# Reading a minibinder interface on CbiX

The target is CbiX, a cobalamin biosynthesis protein from a Betaproteobacteria bacterium, possibly just one domain of it.

Target sequence: MNSSKALQDHQRPAIVLLAHGSKNTAWREPFDRFIADLQTDPELPVIRLAFIEHCEPLLEDVLEVLFTQKCQTIHIQPLLISGGFHLEVDVPTRLQHWRESHPEIDISLDKVLLEHALMRQAIRTIVKQQ

The 76-residue binder starts as: SEAEDATYRSLRESRELIDELARRRGPGSPVVRALREKLKAAASLFGRQLDAGATDFSEADRLFREAARQAREALQ

The two are predicted to dock like this:
């Protein structure tokens, strides 16, 4: 079987894009537009947007939905420039707690955006255009 | 959307109440297992609606709220 936006057939992970969140609804609008754009691409796996705090959906809420969709693996890509407390303590602790009731799912937490070579290259390109 | 966000809130409330009930009665308790199946069914419906680009989540939201209500009754 080939990929499907609704279900993972094989070892292809479902993707959670994890943003910080804000009580200011205007703050999240660029993220909403980005996820909507990504979701029009049939070549991409299931992608969901989640927030660490302040607005819906929270990380665990999205994980619960994905769990019911029989995803074997979930990959979390933080949409944070740098991690700090959230990536060193908060999110890992919350994932450990959630896994206690969901032992069958493989969850990975990726590095923050500035740690990705592709992101650094994009920033370099933007700066060079000045 | 607000409807999607409200449905996620109902999911969270039901999950948290069921988890509390599991702490009180044990995860193997028949009422806990039944409520977790209700949560699973509601979340599965919600996930399919999200994948389909739905704008109406009232059925999934109702199922989450019913599971939350039953969990709350069991905690009394």
């Amino acid at each position: 079987m080939n990929s499907s936006k609704a279900l993972q057939d094989h070892q292809r992970p479902a993707i959670v894009l994890l943003a910080h969140g804000s009580k200011n609804t205007a703050w999240r609008e660029p993220f909403d537009r980005f996820i909507a754009d990504l979701q029009t691409d049939p070549e991409l796996p299931v992608i969901r947007l989640a927030f660490i705090e302040h607005c819906e959906p929270l990380l665990e809420d999205v994980l619960e939905v994905l769990f019911t969709q029989k995803c074997q693996t979930i990959h979390i890509q933080p949409l944070l420039i740098s991690g700090g407390f959230h990536l060193e303590v908060d999110v890992p602790t919350r994932l450990q707690h959630w896994r206690e009731s969901h032992p069958e799912i493989d969850i990975s937490l990726d590095k923050v955006l500035l740690e990705h070579a592709l992101m650094r290259q994009a920033i370099r390109t933007i700066v060079k255009q000045q | 959307s607000e409807a999607e966000d409200a449905t996620y809130r109902s999911l969270r409330e039901s999950r948290e109440l069921i988890d509390e009930l599991a702490r009180r009665r044990g995860p193997g308790s028949p009422v806990v297992r039944a409520l977790r199946e209700k949560l699973k069914a509601a979340a599965s419906l919600f996930g399919r609606q999200l994948d389909a680009g739905a704008t109406d989540f009232s059925e999934a939201d109702r199922l989450f709220r019913e599971a939350a209500r039953q969990a709350r009754e069991a905690l009394q």

The target's site centres on an acidic loop and helix running from Glu56 to Gln69, with Arg48 on a nearby strand. The binder's first two helices face it. All structures and outcomes here are computed predictions, untested by experiment. Each mutant changes the binder and is compared with the working design, the best so far.

## Leu11Arg and Arg12Asn

What happens when Leu11Arg and Arg12Asn enter the first helix? The modelled interface deteriorates sharply, leaving no reliable pose. Leu11 originally rests against target Glu64, while Arg12 forms salt bridges with target Glu56 and Asp61. Short, neutral asparagine cannot reproduce those bridges, though either change could be responsible.

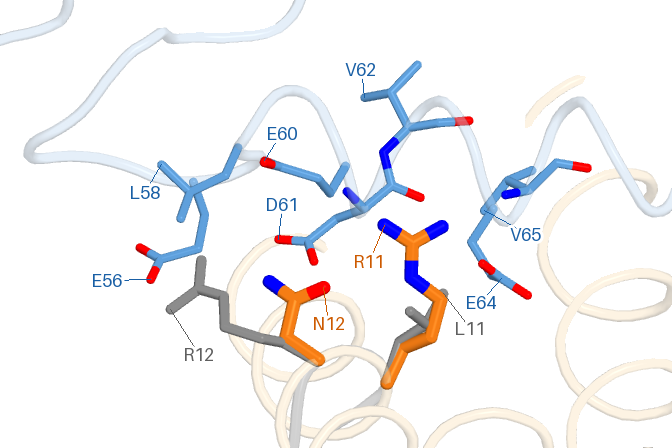
Leu11Arg and Arg12Asn overlaid on the earlier pose near target Asp61 and Glu64, with old side chains gray, new ones orange and target residues blue. In every panel, a dashed line is a polar contact in that particular model; the text follows the consensus of the predictions, so the two can differ.

## Tyr8Arg and Arg12Ala

Does the acidic site welcome Tyr8Arg with Arg12Ala? This mutant ranks far lower and has no dependable placement. Tyr8 lies across target Glu56, Pro57, Asp61 and Val62. A flexible arginine probably substitutes poorly for that flat ring, and alanine gives up Arg12's salt bridges.

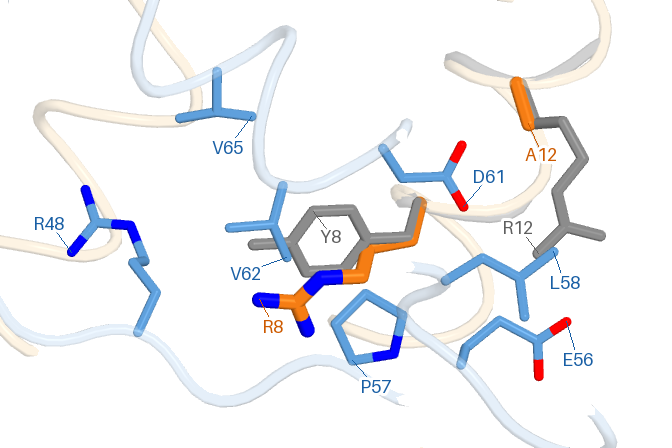
Tyr8Arg and Arg12Ala overlaid on the earlier pose, by target Glu56 and Asp61.

## Asp5Gln and Tyr8Ala

How does Asp5Gln fare beside Tyr8Ala? The predicted effect is strongly negative, and the pose becomes uncertain. Glutamine removes a negative charge lying against target Glu56, which seems harmless, so suspicion falls on the lost Tyr8 ring.

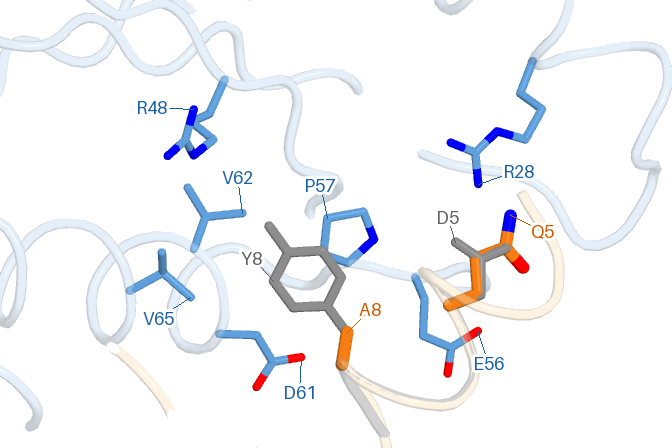
Asp5Gln and Tyr8Ala overlaid on the earlier pose, near target Glu56 and Pro57.

## Tyr8Leu and Asp51Leu

Can leucine serve in both helices, as Tyr8Leu and Asp51Leu? The mutant ranks far lower, without a convincing pose. Leucine is hydrophobic but lacks tyrosine's broad face. At position 51, it cannot keep aspartate's salt bridge to target Arg48 or hydrogen bond to target Gln69.

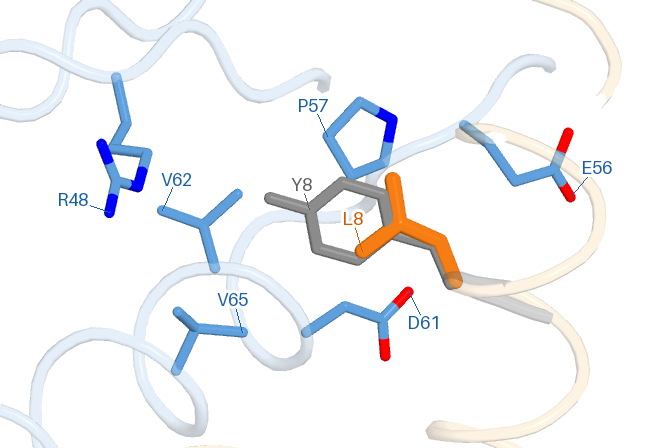
Tyr8Leu overlaid on the earlier pose, beside target Pro57 and Val62.

## Asp5Trp and Gly47Trp

Is there room for Asp5Trp and Gly47Trp? The modelled interface deteriorates badly, with no settled pose. Gly47, in the second helix, only grazes target Arg48, Val65 and Gln69. That may signal a tight gap rather than a pocket to fill, though the tryptophan replacing Asp5 could also interfere.

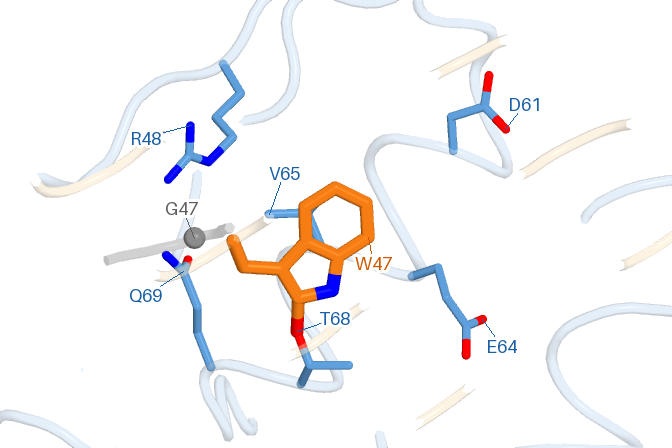
Gly47Trp with target Arg48, Val65 and Gln69.

## Phe46Asp and Leu50Tyr

What about Phe46Asp with Leu50Tyr, both in the second helix? The predicted effect is heavily negative, and no trustworthy pose emerges. Phe46 covers target Val65, a nonpolar contact ill suited to charged aspartate. Tyrosine adds bulk where Leu50 only brushes the target.

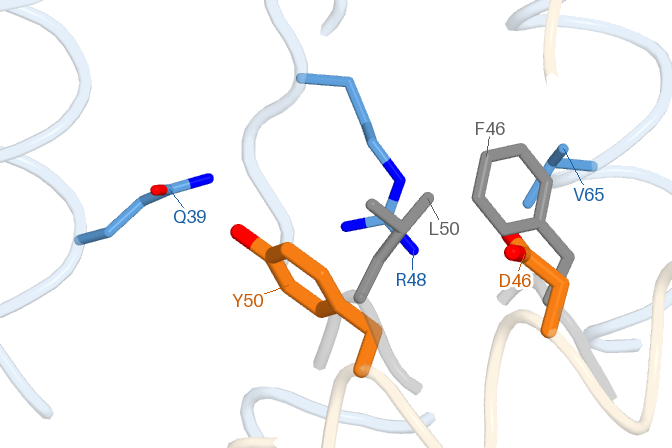
Phe46Asp and Leu50Tyr overlaid on the earlier pose, near target Arg48 and Val65.

## Gly47Tyr and Leu50Met

Do Gly47Tyr and Leu50Met help? This mutant ranks much lower and cannot be placed reliably. Both original residues only skim target Arg48 and Val65. Methionine is a mild substitute for leucine, so crowding by the tyrosine is the likelier explanation.

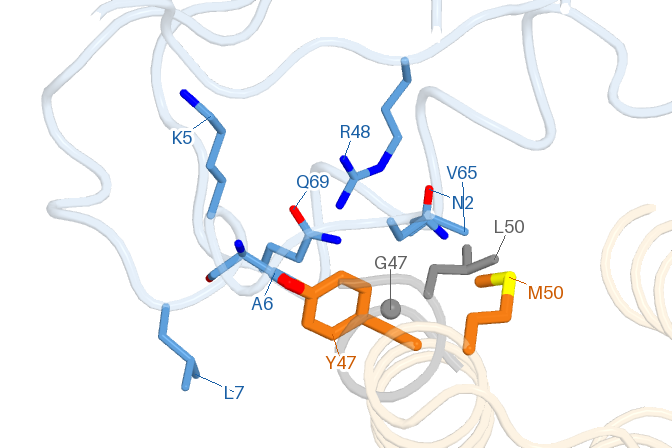
Gly47Tyr and Leu50Met near target Arg48, Val65 and Gln69.

## Ser44Asn and Gly47Phe

What follows from Ser44Asn and Gly47Phe? The modelled interface deteriorates severely, and the pose is unresolved. Ser44 has a backbone-mediated hydrogen bond with target Thr68, which requires close approach. Larger side chains here and a turn away may hold the helices apart.

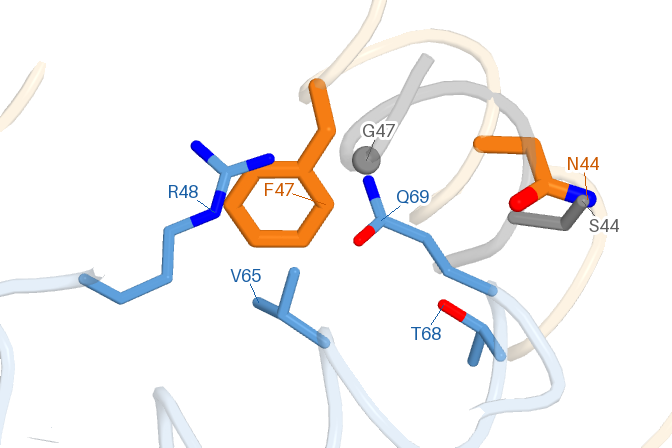
Ser44Asn and Gly47Phe beside target Thr68 and Gln69.

## Tyr8Val and Ala43Asn

How do Tyr8Val and Ala43Asn perform? The mutant ranks far lower, lacking a credible pose. Valine offers much less surface than Tyr8, and asparagine puts a polar group where Ala43's methyl meets target Thr68. Neither newcomer particularly favors a helix.

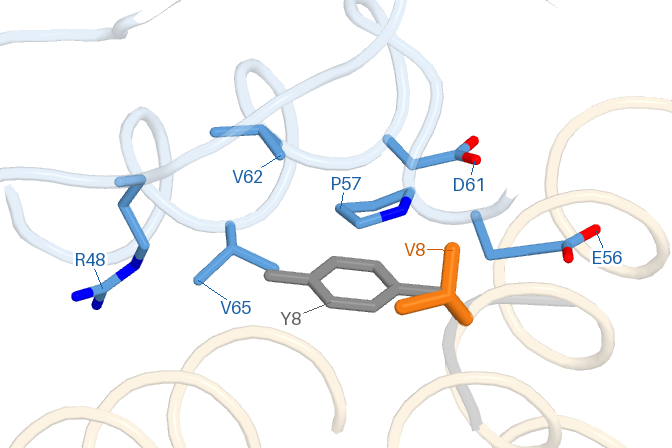
Tyr8Val overlaid on the earlier pose, by target Pro57 and Val62.

## Arg9Asn and Gly47Asp

Does the site accept Arg9Asn with Gly47Asp? The predicted effect is strongly negative, leaving the placement in doubt. Asparagine forfeits Arg9's salt bridge to target Glu56. Aspartate might in principle pair with target Arg48, but could also crowd the space glycine leaves.

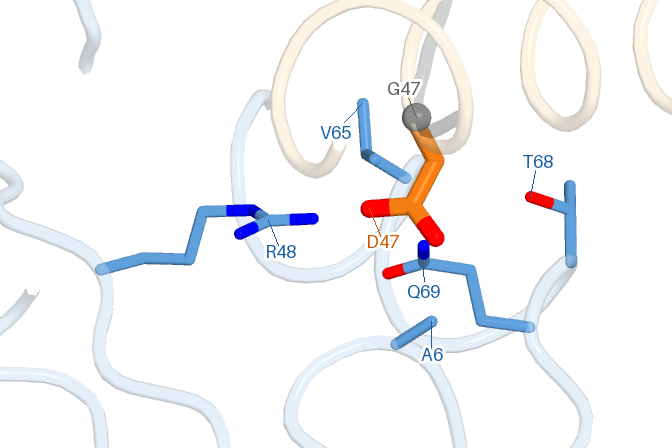
Gly47Asp overlaid on the earlier pose, near target Arg48 and Val65.

## Asp5Tyr and Lys40Arg

What comes of Asp5Tyr and Lys40Arg? The modelled interface improves, and this mutant becomes the working design. Lys40, in the second helix, hardly reaches target Thr68. Arg40 forms a salt bridge with target Glu64, lies against Phe67 and Thr68, and hydrogen-bonds to His102 and the Ser101 backbone. Its broad guanidinium group can serve several partners at once.

Tyr5 trades aspartate's contact with target Glu56 for hydrogen bonds to target Arg28 and Asp32, while Leu11 leaves target Glu64. Either change may contribute to the gain.

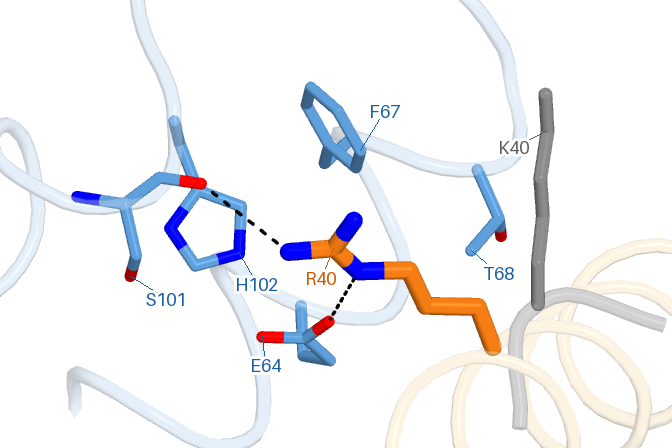
Lys40Arg among target Glu64, Phe67, Thr68, Ser101 and His102.

## Tyr8Arg and Leu39Ile

On this background, how do Tyr8Arg and Leu39Ile fare? The mutant ranks far lower, with no secure pose. Arginine again removes the ring covering target Pro57 and Val62. Isoleucine's branching could also disturb Leu39's fit against target Glu64.

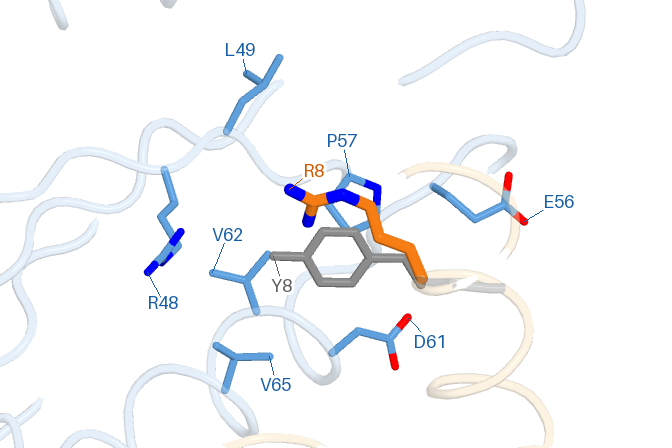
Tyr8Arg overlaid on the earlier pose, near target Pro57, Asp61 and Val62.

## Ala43Pro and Arg48Gly

Can the second helix take Ala43Pro and Arg48Gly? The modelled interface deteriorates greatly. Pro43 sits more closely against target Thr68 than alanine does, and binder position 48 remains marginal to target Gln69. Other contacts come and go without explaining the drop, but proline and glycine both tend to destabilize helices.

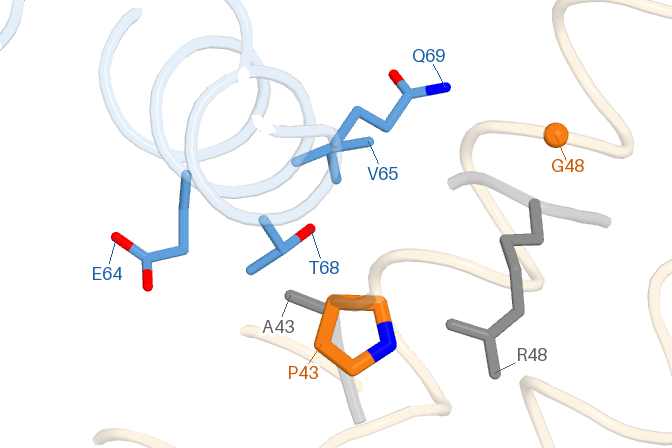
Ala43Pro and Arg48Gly by target Thr68 and Gln69.

## Tyr5Lys and Arg12His

Where do Tyr5Lys and Arg12His lead? The predicted effect is positive, and both are carried forward. His12 gives up arginine's salt bridge to target Glu56 but hydrogen-bonds to and rests on target Asp61. Ala43 gains a backbone-mediated hydrogen bond with target Thr68.

Lys5, however, loses tyrosine's hydrogen bonds and sits near the like-charged target Arg28, and bonds to target Gln69 disappear. The contacts do not readily explain the gain, but arginine is evidently dispensable at position 12.

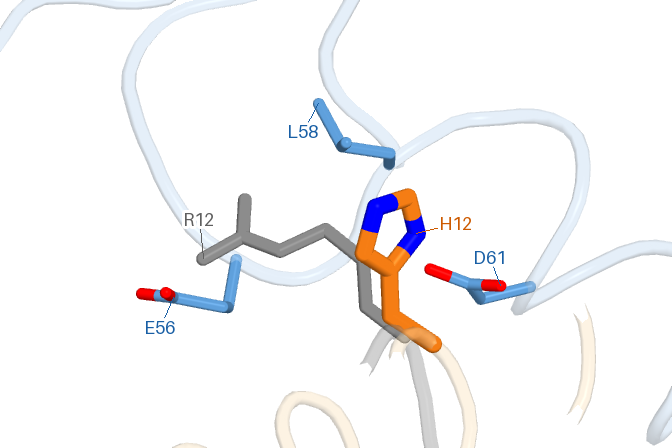
Arg12His beside target Glu56, Leu58 and Asp61.

## Leu11Asn and His12Asn

Will Leu11Asn and His12Asn suit their acidic neighbors? This mutant ranks much lower, and its pose is unreliable. Leu11 and His12 both lean on target Asp61. Asparagine can hydrogen-bond, but probably offers too little packing surface and helix support.

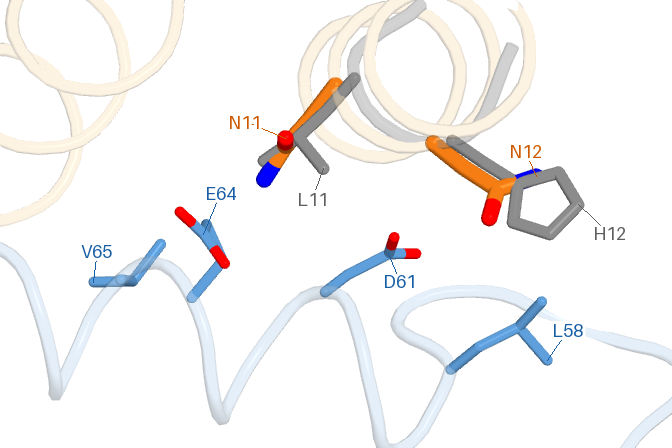
Leu11Asn and His12Asn near target Leu58 and Asp61.

## Lys5Asp and Ala43Val

What do Lys5Asp and Ala43Val bring? The modelled interface deteriorates. Asp5 turns the repulsion with target Arg28 into a salt bridge, and Val43 touches target Glu64 and Val65 as well as Thr68. Yet position 43 loses its hydrogen bond, and Arg40 loses target Glu64 and Phe67. Valine's bulk may displace more valuable contacts than it adds.

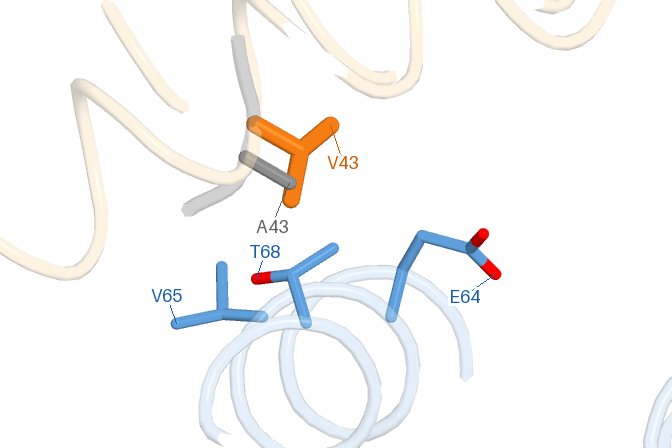
Ala43Val against target Glu64, Val65 and Thr68.

## Tyr8Ser and Ala43Met

How does Tyr8Ser combine with Ala43Met? The predicted effect is strongly negative. Ser8 touches target Glu56 and Pro57 but abandons Asp61 and Val62, and Arg9's salt bridge breaks. Met43 spreads over the target helix much as valine does, and Arg40 again loses target Glu64 and Phe67, suggesting that bulk at 43 interferes with it.

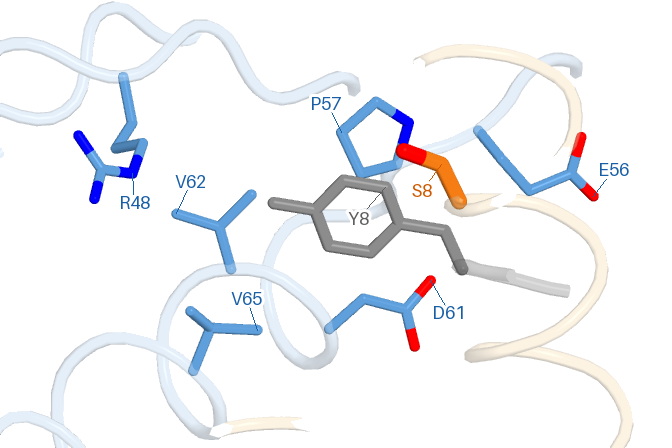
Tyr8Ser near target Glu56, Pro57 and Val62.

## Lys5Ser and Glu16Leu

What results from Lys5Ser and Glu16Leu? The mutant ranks higher and becomes the working design. Serine removes the like-charge encounter with target Arg28 and only grazes target Glu56, which Tyr8 touches once more. Position 16 makes no lasting target contact before or after, though leucine may help by favoring the helix or removing charge near an acidic site.

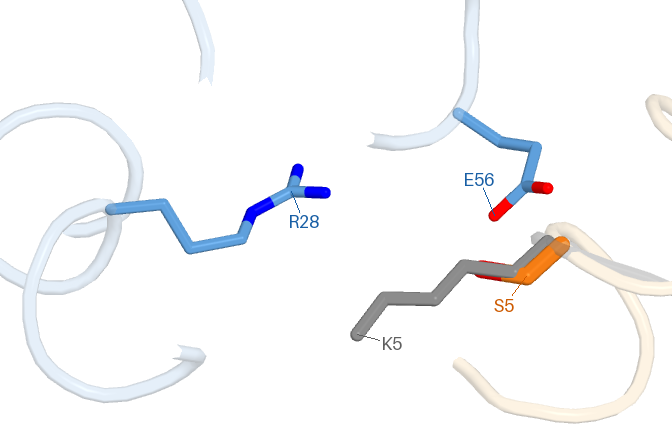
Lys5Ser with target Arg28 and Glu56.

## What this target wants

The best design carries Ser5, His12, Leu16 and Arg40. It ranks far higher than the start, with a confidently predicted interface.

Its sequence is: SEAESATYRSLHESRLLIDELARRRGPGSPVVRALREKLRAAASLFGRQLDAGATDFSEADRLFREAARQAREALQ

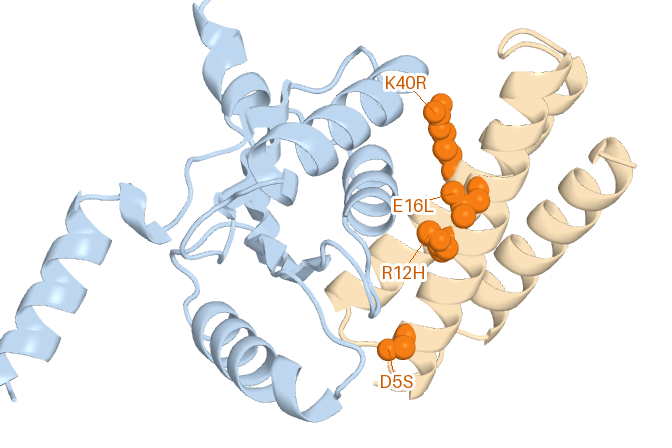
The final complex, with the target pale blue, the binder pale orange and side chains that differ from the start as orange spheres.

Because every mutant pairs changes, lessons about single positions remain inferences. On the first helix, the predictions favor Tyr8's ring over target Pro57 and Val62; every mutant replacing it ranks far lower. Around it, Arg9 and Arg15 pair with target Glu56 and Asp61, while Leu11 and His12 supply packing and a hydrogen bond at Asp61. Position 5 is more permissive, and a small neutral residue serves.

On the second helix, they favor Arg40 reaching target Glu64 and His102, hydrophobic Leu39 and Phe46 against target Glu64 and Val65, and Asp51 opposite target Arg48. Small residues at 43, 44 and 47 appear to let the helices sit close. The predictions argue against enlarging those positions, putting asparagine at 12, or adding helix-breaking residues, even when a substitution creates new contacts.